# A minibinder for ClpS from Leptospira ilyithenensis

Target, the ATP-dependent Clp protease adaptor ClpS: MNQNPSEKTIIEDETEESSQNVYFSKVILFNDLINDFGHVEDCLMKICFKSKKEAKKIALEAHNNGKAICFIGSSEECETVAEKLSAEHLTVSINN

Starting binder, 84 residues: QESPDELVARLRRFLGDLSPSERRMFLRMRENMARFLAKNPDKYEELRDSLARFGANAFPDDPAMAERGAEFLRAILRQLKREQ

Co-folded model of the target and the binder:
């Protein structure tokens, strides 16, 4: 029996869109002048799942602007990401 | 002038006024400064001079809180310097 992918996709998209629009949080990376760019970029790739290009952009933004958003997700996801980044000695906070 | 107990009380009061996420951030920054000075003892002044900007970034809409944050970190940094 062949299932209809369109029906599943439509339902999941509406549900996911509604959840993301109402309940997302952000992890903020701060320029602390302590961690070198290589370490920051490596953490962004490994913990925040950023590509190398994205990680370089975020690290530069934090350097130039003092802080940058490095992860967006549910409150629970952001707590996990922030804890892991803090364990790597990066300076982060969560905005809800 | 300020006794050790008075300093501890002032630092604790600042931390008590923070959200949980802000408190974790400032405690992490304290630890990061200690590690930085251990590796870079000659860069104390550069680190010290960066703390006003860090405070302003942490509290962009609250200059009084930004200054309290910078002073918290400067007090910690002075203690770390003495322990070198």
């Amino acid at each position: 029996m062949n299932q209809n992918p369109s029906e599943k996709t439509i339902i999941e998209d509406e549900t996911e869109e509604s959840s993301q629009n109402v309940y997302f949080s952000k992890v903020i990376l701060f320029n602390d002048l302590i961690n070198d760019f290589g370490h920051v970029e490596d953490c962004l790739m490994k913990i925040c799942f950023k590509s190398k290009k994205e990680a370089k952009k975020i690290a530069l933004e934090a350097h130039n602007n003092g802080k940058a958003i490095c992860f967006i997700g549910s409150s629970e996801e952001c707590e996990t990401v922030a804890e892991k980044l803090s364990a790597e000695h990066l300076t982060v906070s969560i905005n809800n | 002038q300020e006794s050790p107990d008075e300093l501890v009380a002032r630092l604790r009061r600042f931390l008590g006024d923070l959200s949980p996420s802000e408190r974790r951030m400032f405690l992490r920054m304290r630890e990061n400064m200690a590690r930085f000075l251990a590796k870079n003892p000659d860069k104390y002044e550069e680190l010290r001079d960066s703390l006003a900007r860090f405070g302003a970034n942490a509290f962009p809409d609250d200059p009084a809180m930004a200054e309290r944050g910078a002073e918290f970190l400067r007090a910690i940094l002075r203690q770390l310097k003495r322990e070198q």

The target's site combines strands (F30, K67, V92 to I94), loops (N31 to I34, G66, H89 to T91) and the helical residues N65, E79 and S86. The binder meets it with helices 2 and 3. Nothing here has been made or tested; structures and outcomes are all predictions.

Each round mutates the current lead, initially the starting binder, and is compared with it. Mutations are always in the binder.

## Helix 2 and the surrounding fold

Q: Is S21F predicted to strengthen binding?

A: No, predicted binding gets much weaker. The binder's S21 rests against the target's I94 and hydrogen-bonds to its backbone. Phenylalanine has no hydroxyl and needs far more room, either of which may matter. The variant has no reliable placement on the target.

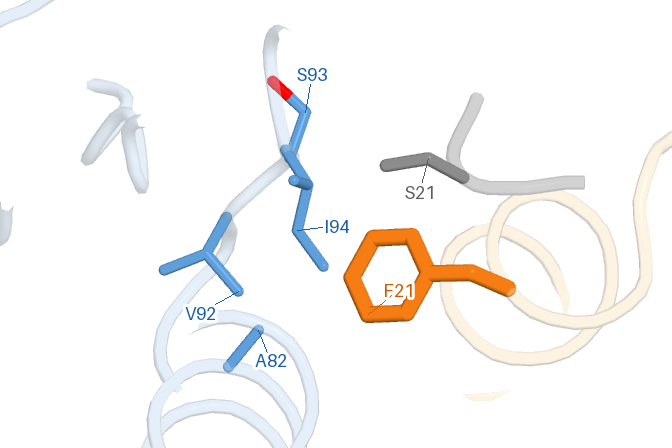
S21F near the target's V92, S93 and I94, with the old side chain gray, the new one orange and target residues blue. In every panel, a dashed line is a polar contact in that particular model; the text goes by what most predictions agree on, which may be fewer bonds.

Q: Is modelled binding lower or higher after R28Y+N32T+N57H?

A: Much lower. The binder's R28, N32 and N57 hydrogen-bond to the target's backbone at S86, H89 and K67, respectively. Changing their shapes may disturb those bonds, but the new pose is uncertain and no mutation can be singled out.

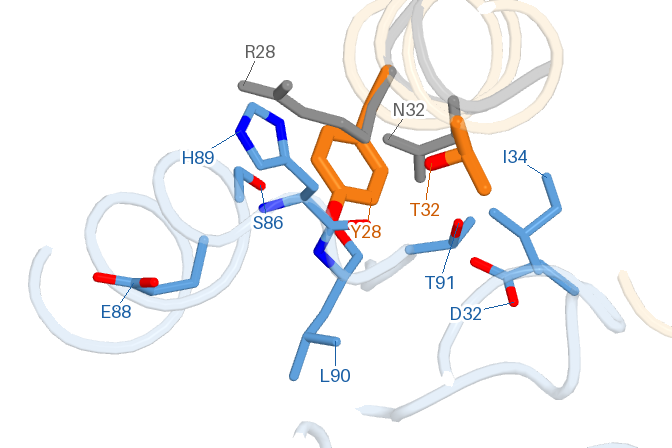
R28Y+N32T, laid onto the earlier pose, near the target's I34, S86 and H89.

Q: Is R24K+F36V predicted to be better, worse or the same for binding?

A: Worse. The binder's R24 forms a salt bridge with the target's E79, and its F36 covers the target's I34. Lysine keeps the charge with less reach, while valine offers less nonpolar surface. Either could contribute; the new contacts are unresolved.

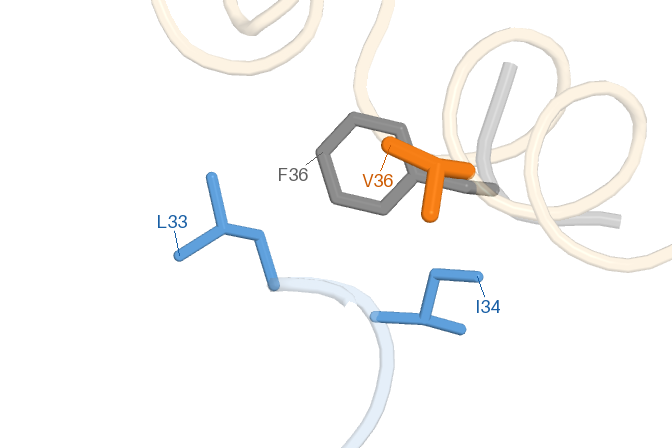
F36V beside the target's L33 and I34.

Q: Any predicted binding penalty from M65P?

A: Yes, a large one. The binder's M65, in helix 4, has no lasting contact with the target, so contacts do not explain this. Proline lacks a backbone NH and may distort the helix, which would fit the variant's failure to settle on the target.

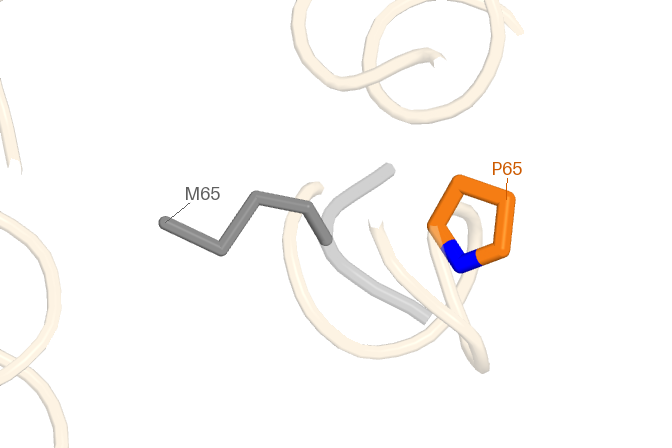
M65P, laid onto the earlier pose, with no target residue close enough to draw.

## Around the target's F30 and T91

Q: Is the target expected to be bound less tightly after F54Q?

A: Yes, far less tightly. The binder's F54, in helix 3, lies against the target's F30 and T91. Glutamine puts a polar amide there, and no dependable pose emerges. This spot probably needs a nonpolar partner.

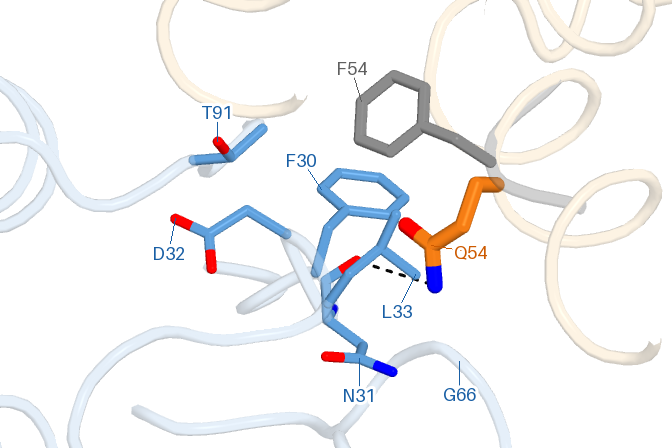
F54Q among the target's F30, D32, L33 and T91.

Q: Does R35G+F54W strengthen computed binding?

A: No, it weakens it, and the pose becomes unclear. Glycine removes the side chain that the binder's R35 lays against the target's H89 and may loosen helix 2. Tryptophan stays aromatic but could crowd the target's F30 and T91. Their effects cannot be separated.

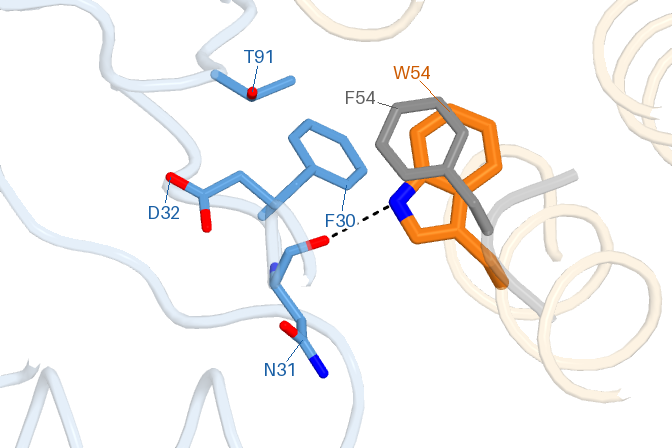
F54W near the target's F30, N31, D32 and T91.

Q: Is predicted binding lower or higher after S21R+L47R+F54M?

A: Far lower, with no trustworthy pose. Long, charged arginines replace the binder's S21, bonded to the target's I94, and its L47, which grazes the target's D32. Methionine keeps binder position 54 nonpolar but more flexible. Any of these could be responsible.

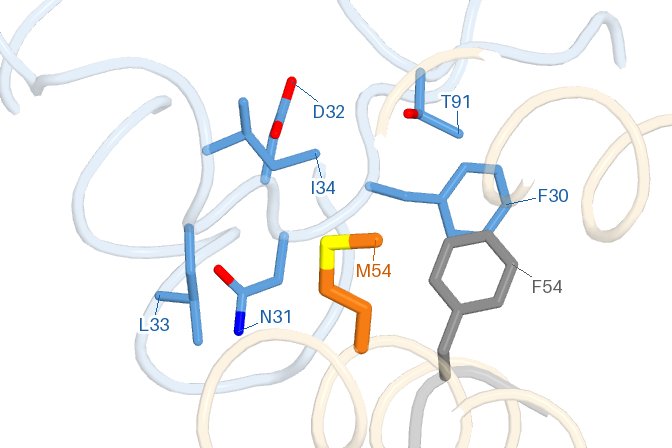
F54M near the target's F30, L33 and T91.

## The loops at the target's H89 and G66

Q: Does N32Y+N57K+P60A come out better, worse or the same in predicted binding?

A: Much worse. The binder's N32 fits against the target's I34 and H89, where tyrosine may be too bulky. The binder also trades N57, beside the target's F30 and G66, for a charge, and loses the rigid loop residue P60, which brushes the target's K67. The resulting arrangement is too uncertain to assign blame.

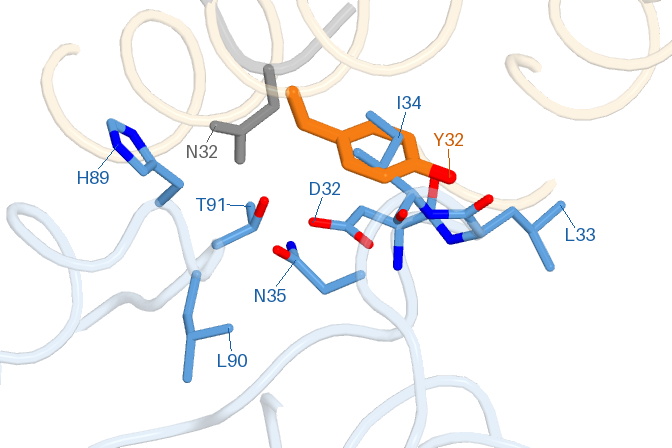
N32Y, laid onto the earlier pose, near the target's I34, H89 and T91.

Q: Any modelled binding penalty from S21Q+N32R+R68E?

A: Yes, a heavy one. The binder's S21 and N32 are short polar residues bonded to the target's backbone at I94 and H89, and longer replacements may overshoot. R68E reverses a charge in helix 4, without steady target contact to lose. No convincing pose is available to test these ideas.

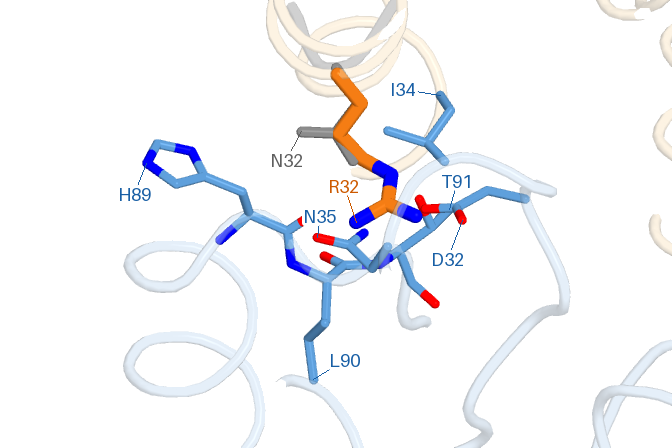
N32R, laid onto the earlier pose, near the target's D32, I34 and H89.

Q: Is the target predicted to be held less tightly after R35K+N57Y?

A: Yes, less tightly. The binder's K35 still touches the target's H89 and adds a hydrogen bond to it. The binder's Y57 keeps the contacts with the target's F30, G66 and K67 backbone, and also reaches its N65. These contacts do not explain the decline: a richer interface need not be a better one.

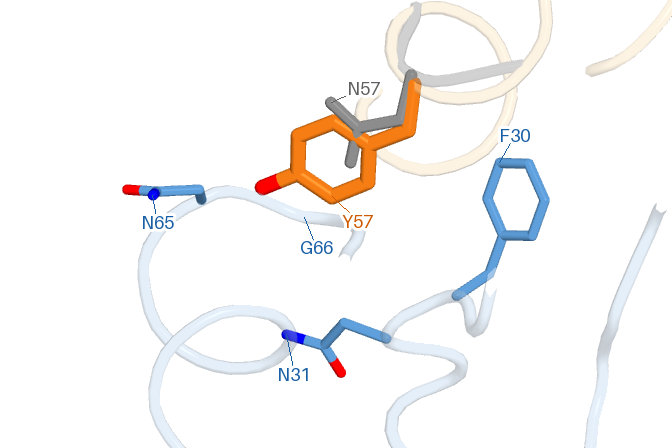
N57Y beside the target's F30, N65 and G66.

Q: Does R35Y+L47A+F54L strengthen modelled binding?

A: No, it weakens it sharply and leaves the placement in doubt. The binder swaps a flexible charge for a ring beside the target's H89, and shrinks the nonpolar side chains facing the target's D32 and F30. The loss belongs to the combination and says little about any one mutation.

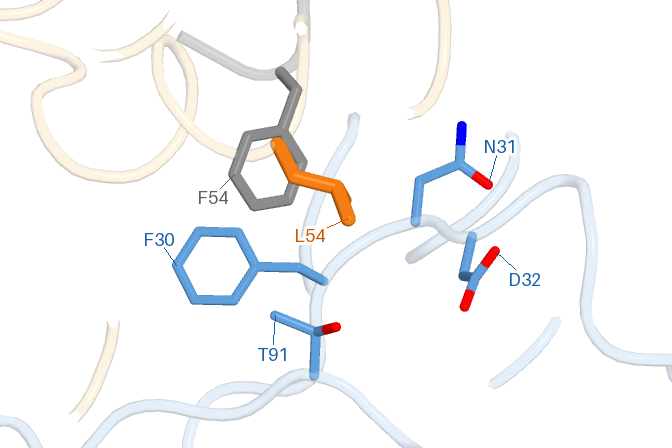
F54L near the target's F30, N31, D32 and T91.

Q: Is expected binding lower or higher after S21A+F36M+S50E?

A: Much lower. The binder loses its hydroxyl beside the target's I94 and its ring over the target's I34, and gains a negative charge against the target's nonpolar L33. Each is a plausible cost, but the new contacts cannot be read reliably.

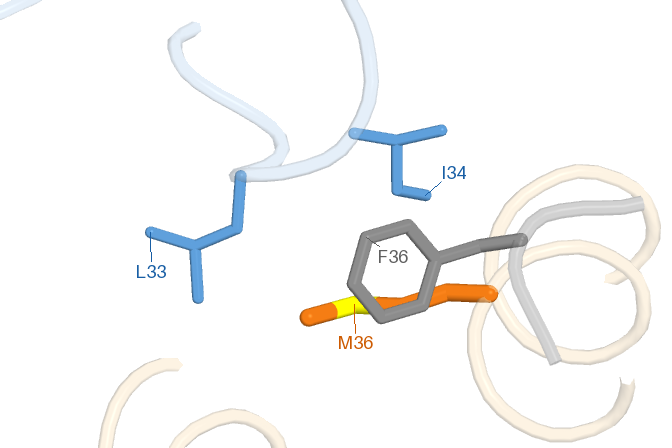
F36M beside the target's L33 and I34.

Q: Is N32H better, worse or the same for predicted binding?

A: Worse, with an ill-defined pose. Histidine can hydrogen-bond, but its ring may not reproduce the fit of the binder's N32 to the target's H89 backbone. This isolated mutation suggests a preference for the compact amide, consistent with the combinations containing threonine, tyrosine or arginine here.

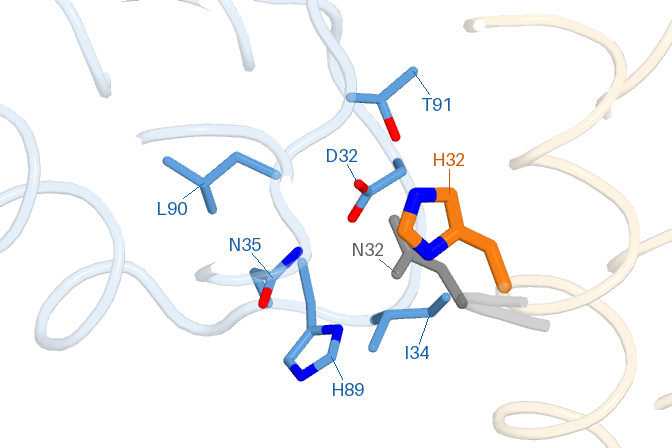
N32H near the target's I34, H89, L90 and T91.

## The target's D32 to I34 loop and nearby T91

Q: Any predicted binding penalty from R28I+M33Y?

A: None; it is a bonus, and this variant becomes the current lead. The binder's M33 only skims the target's I34, whereas Y33 rests on it and hydrogen-bonds to the target's D32 backbone. Tyrosine suits such a spot, pairing a nonpolar ring with a hydroxyl. The binder's I28 gives up arginine's bond to the target's S86 backbone but touches both S86 and T91.

Elsewhere, the binder's R35 gains a hydrogen bond to the target's H89, and its L47 replaces S50 against the target's L33. Neither mutation can take sole credit.

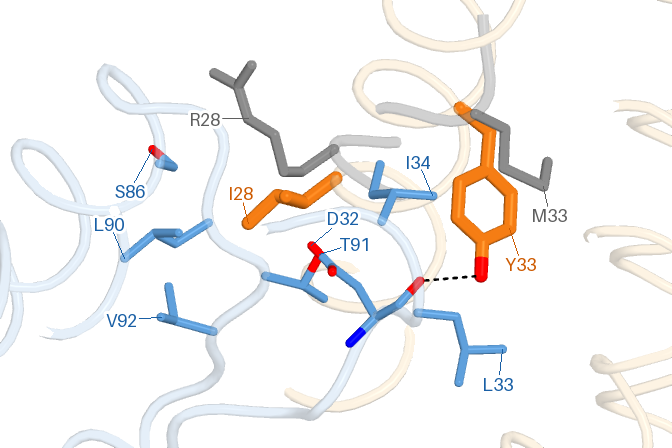
R28I+M33Y near the target's D32, I34, S86 and T91.

Q: Is the target expected to be bound less tightly after M29F+F54Q?

A: Yes, far less tightly, and no stable pose is found. In the current lead, the binder's M29 touches the target's D32 and T91, and its F54 touches the target's F30 and N31. Glutamine at 54 has already fared badly alone, so it may suffice to explain this; the ring at 29 remains unjudged.

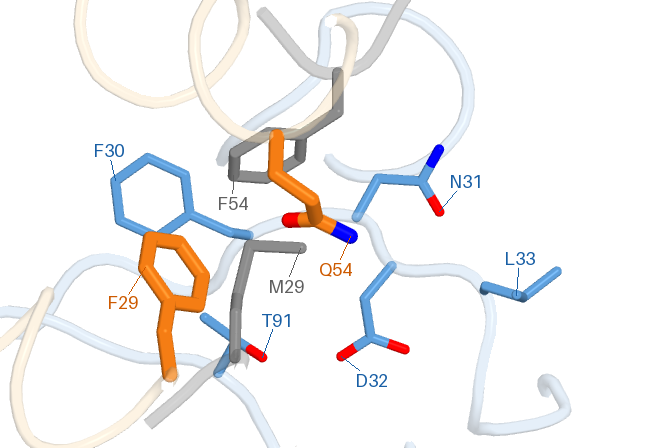
M29F+F54Q near the target's F30, D32 and T91.

Q: Does F54L strengthen predicted binding?

A: Yes, and the variant becomes the current lead. The binder's residue 54 shifts from the target's F30 and N31 to its D32 and L33. The binder's S21 gains hydrogen bonds to the target's S93 and N95, while its M25 and M29 leave the target's T91. Leucine stays nonpolar and seems to allow a different seating. Its earlier poor showing came with other mutations and a different lead.

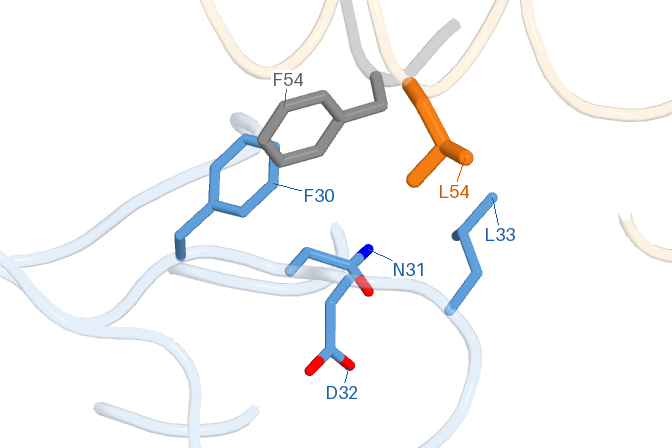
F54L beside the target's F30, N31, D32 and L33.

Q: Is computed binding lower or higher after I28Q+L51M+L54F?

A: Much higher, making this the current lead. The binder's restored F54 sits against the target's F30 and T91. Its M25 gains the target's T91 and V92, and its S21 returns to the target's I94, releasing S93 and N95.

The binder's Q28 only grazes the target's S86 and H89, where I28 leaned on S86, T91 and V92. Binder position 51 has no consistent target contact before or after. Perhaps these changes let the helices seat better around the ring, but the gain belongs to all three together.

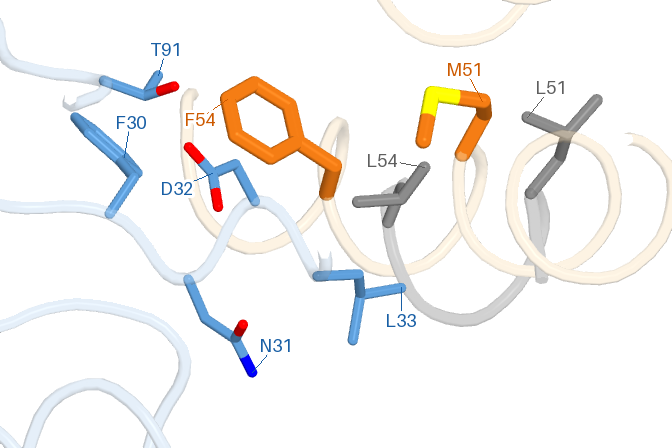
L51M+L54F near the target's F30, L33 and T91.

Q: Is S50V better, worse or the same for modelled binding?

A: Far worse. The binder's V50 touches the target's L33, as serine does. However, the binder's Y33 loses its bond to the target's D32 backbone and its L47 leaves the target's I34, although its N57 and A58 gain the target's F30. Branched valine may nudge the loop out of register despite matching leucine's nonpolar character.

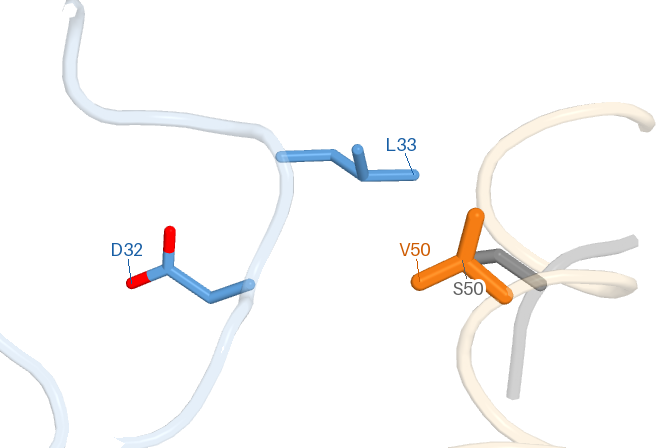
S50V beside the target's D32 and L33.

## The whole interface

The best design comes from round 17 and carries R28Q+M33Y+L51M relative to the start. Its predicted binding is far better, and its modelled interface is confident.

Final binder: QESPDELVARLRRFLGDLSPSERRMFLQMRENYARFLAKNPDKYEELRDSMARFGANAFPDDPAMAERGAEFLRAILRQLKREQ

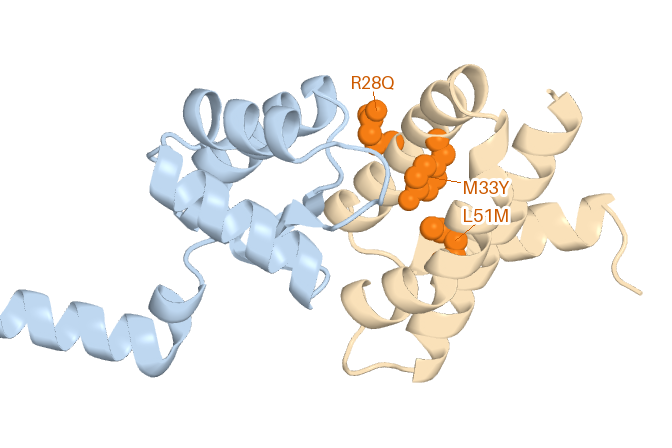
The final complex, with the target pale blue, the binder pale orange and side chains that differ from the start as orange spheres.

The predictions favor a nonpolar core: the binder's M25 across the target's F30 and T91 to S93, its M29 on T91, and its F54 on F30 and T91. Leucine can serve at binder position 54, depending on context, whereas glutamine fares badly. The binder's Y33, F36 and L47 cover the target's I34, with Y33 also bonding to the target's D32 backbone.

Around that core, the models favor compact polar side chains: the binder's S21 at the target's I94, N32 at H89, S50 at L33, and N57 at G66 and K67. The binder's R24 pairs with the target's E79, and its R35 rests on the target's H89. Several of these positions change only in combinations, and M25 never changes, so their preferences are less certain.

The clearest things to avoid, by these predictions, are a bulky ring at binder position 21, histidine at 32, valine at 50, glutamine at 54 and proline at 65 in helix 4.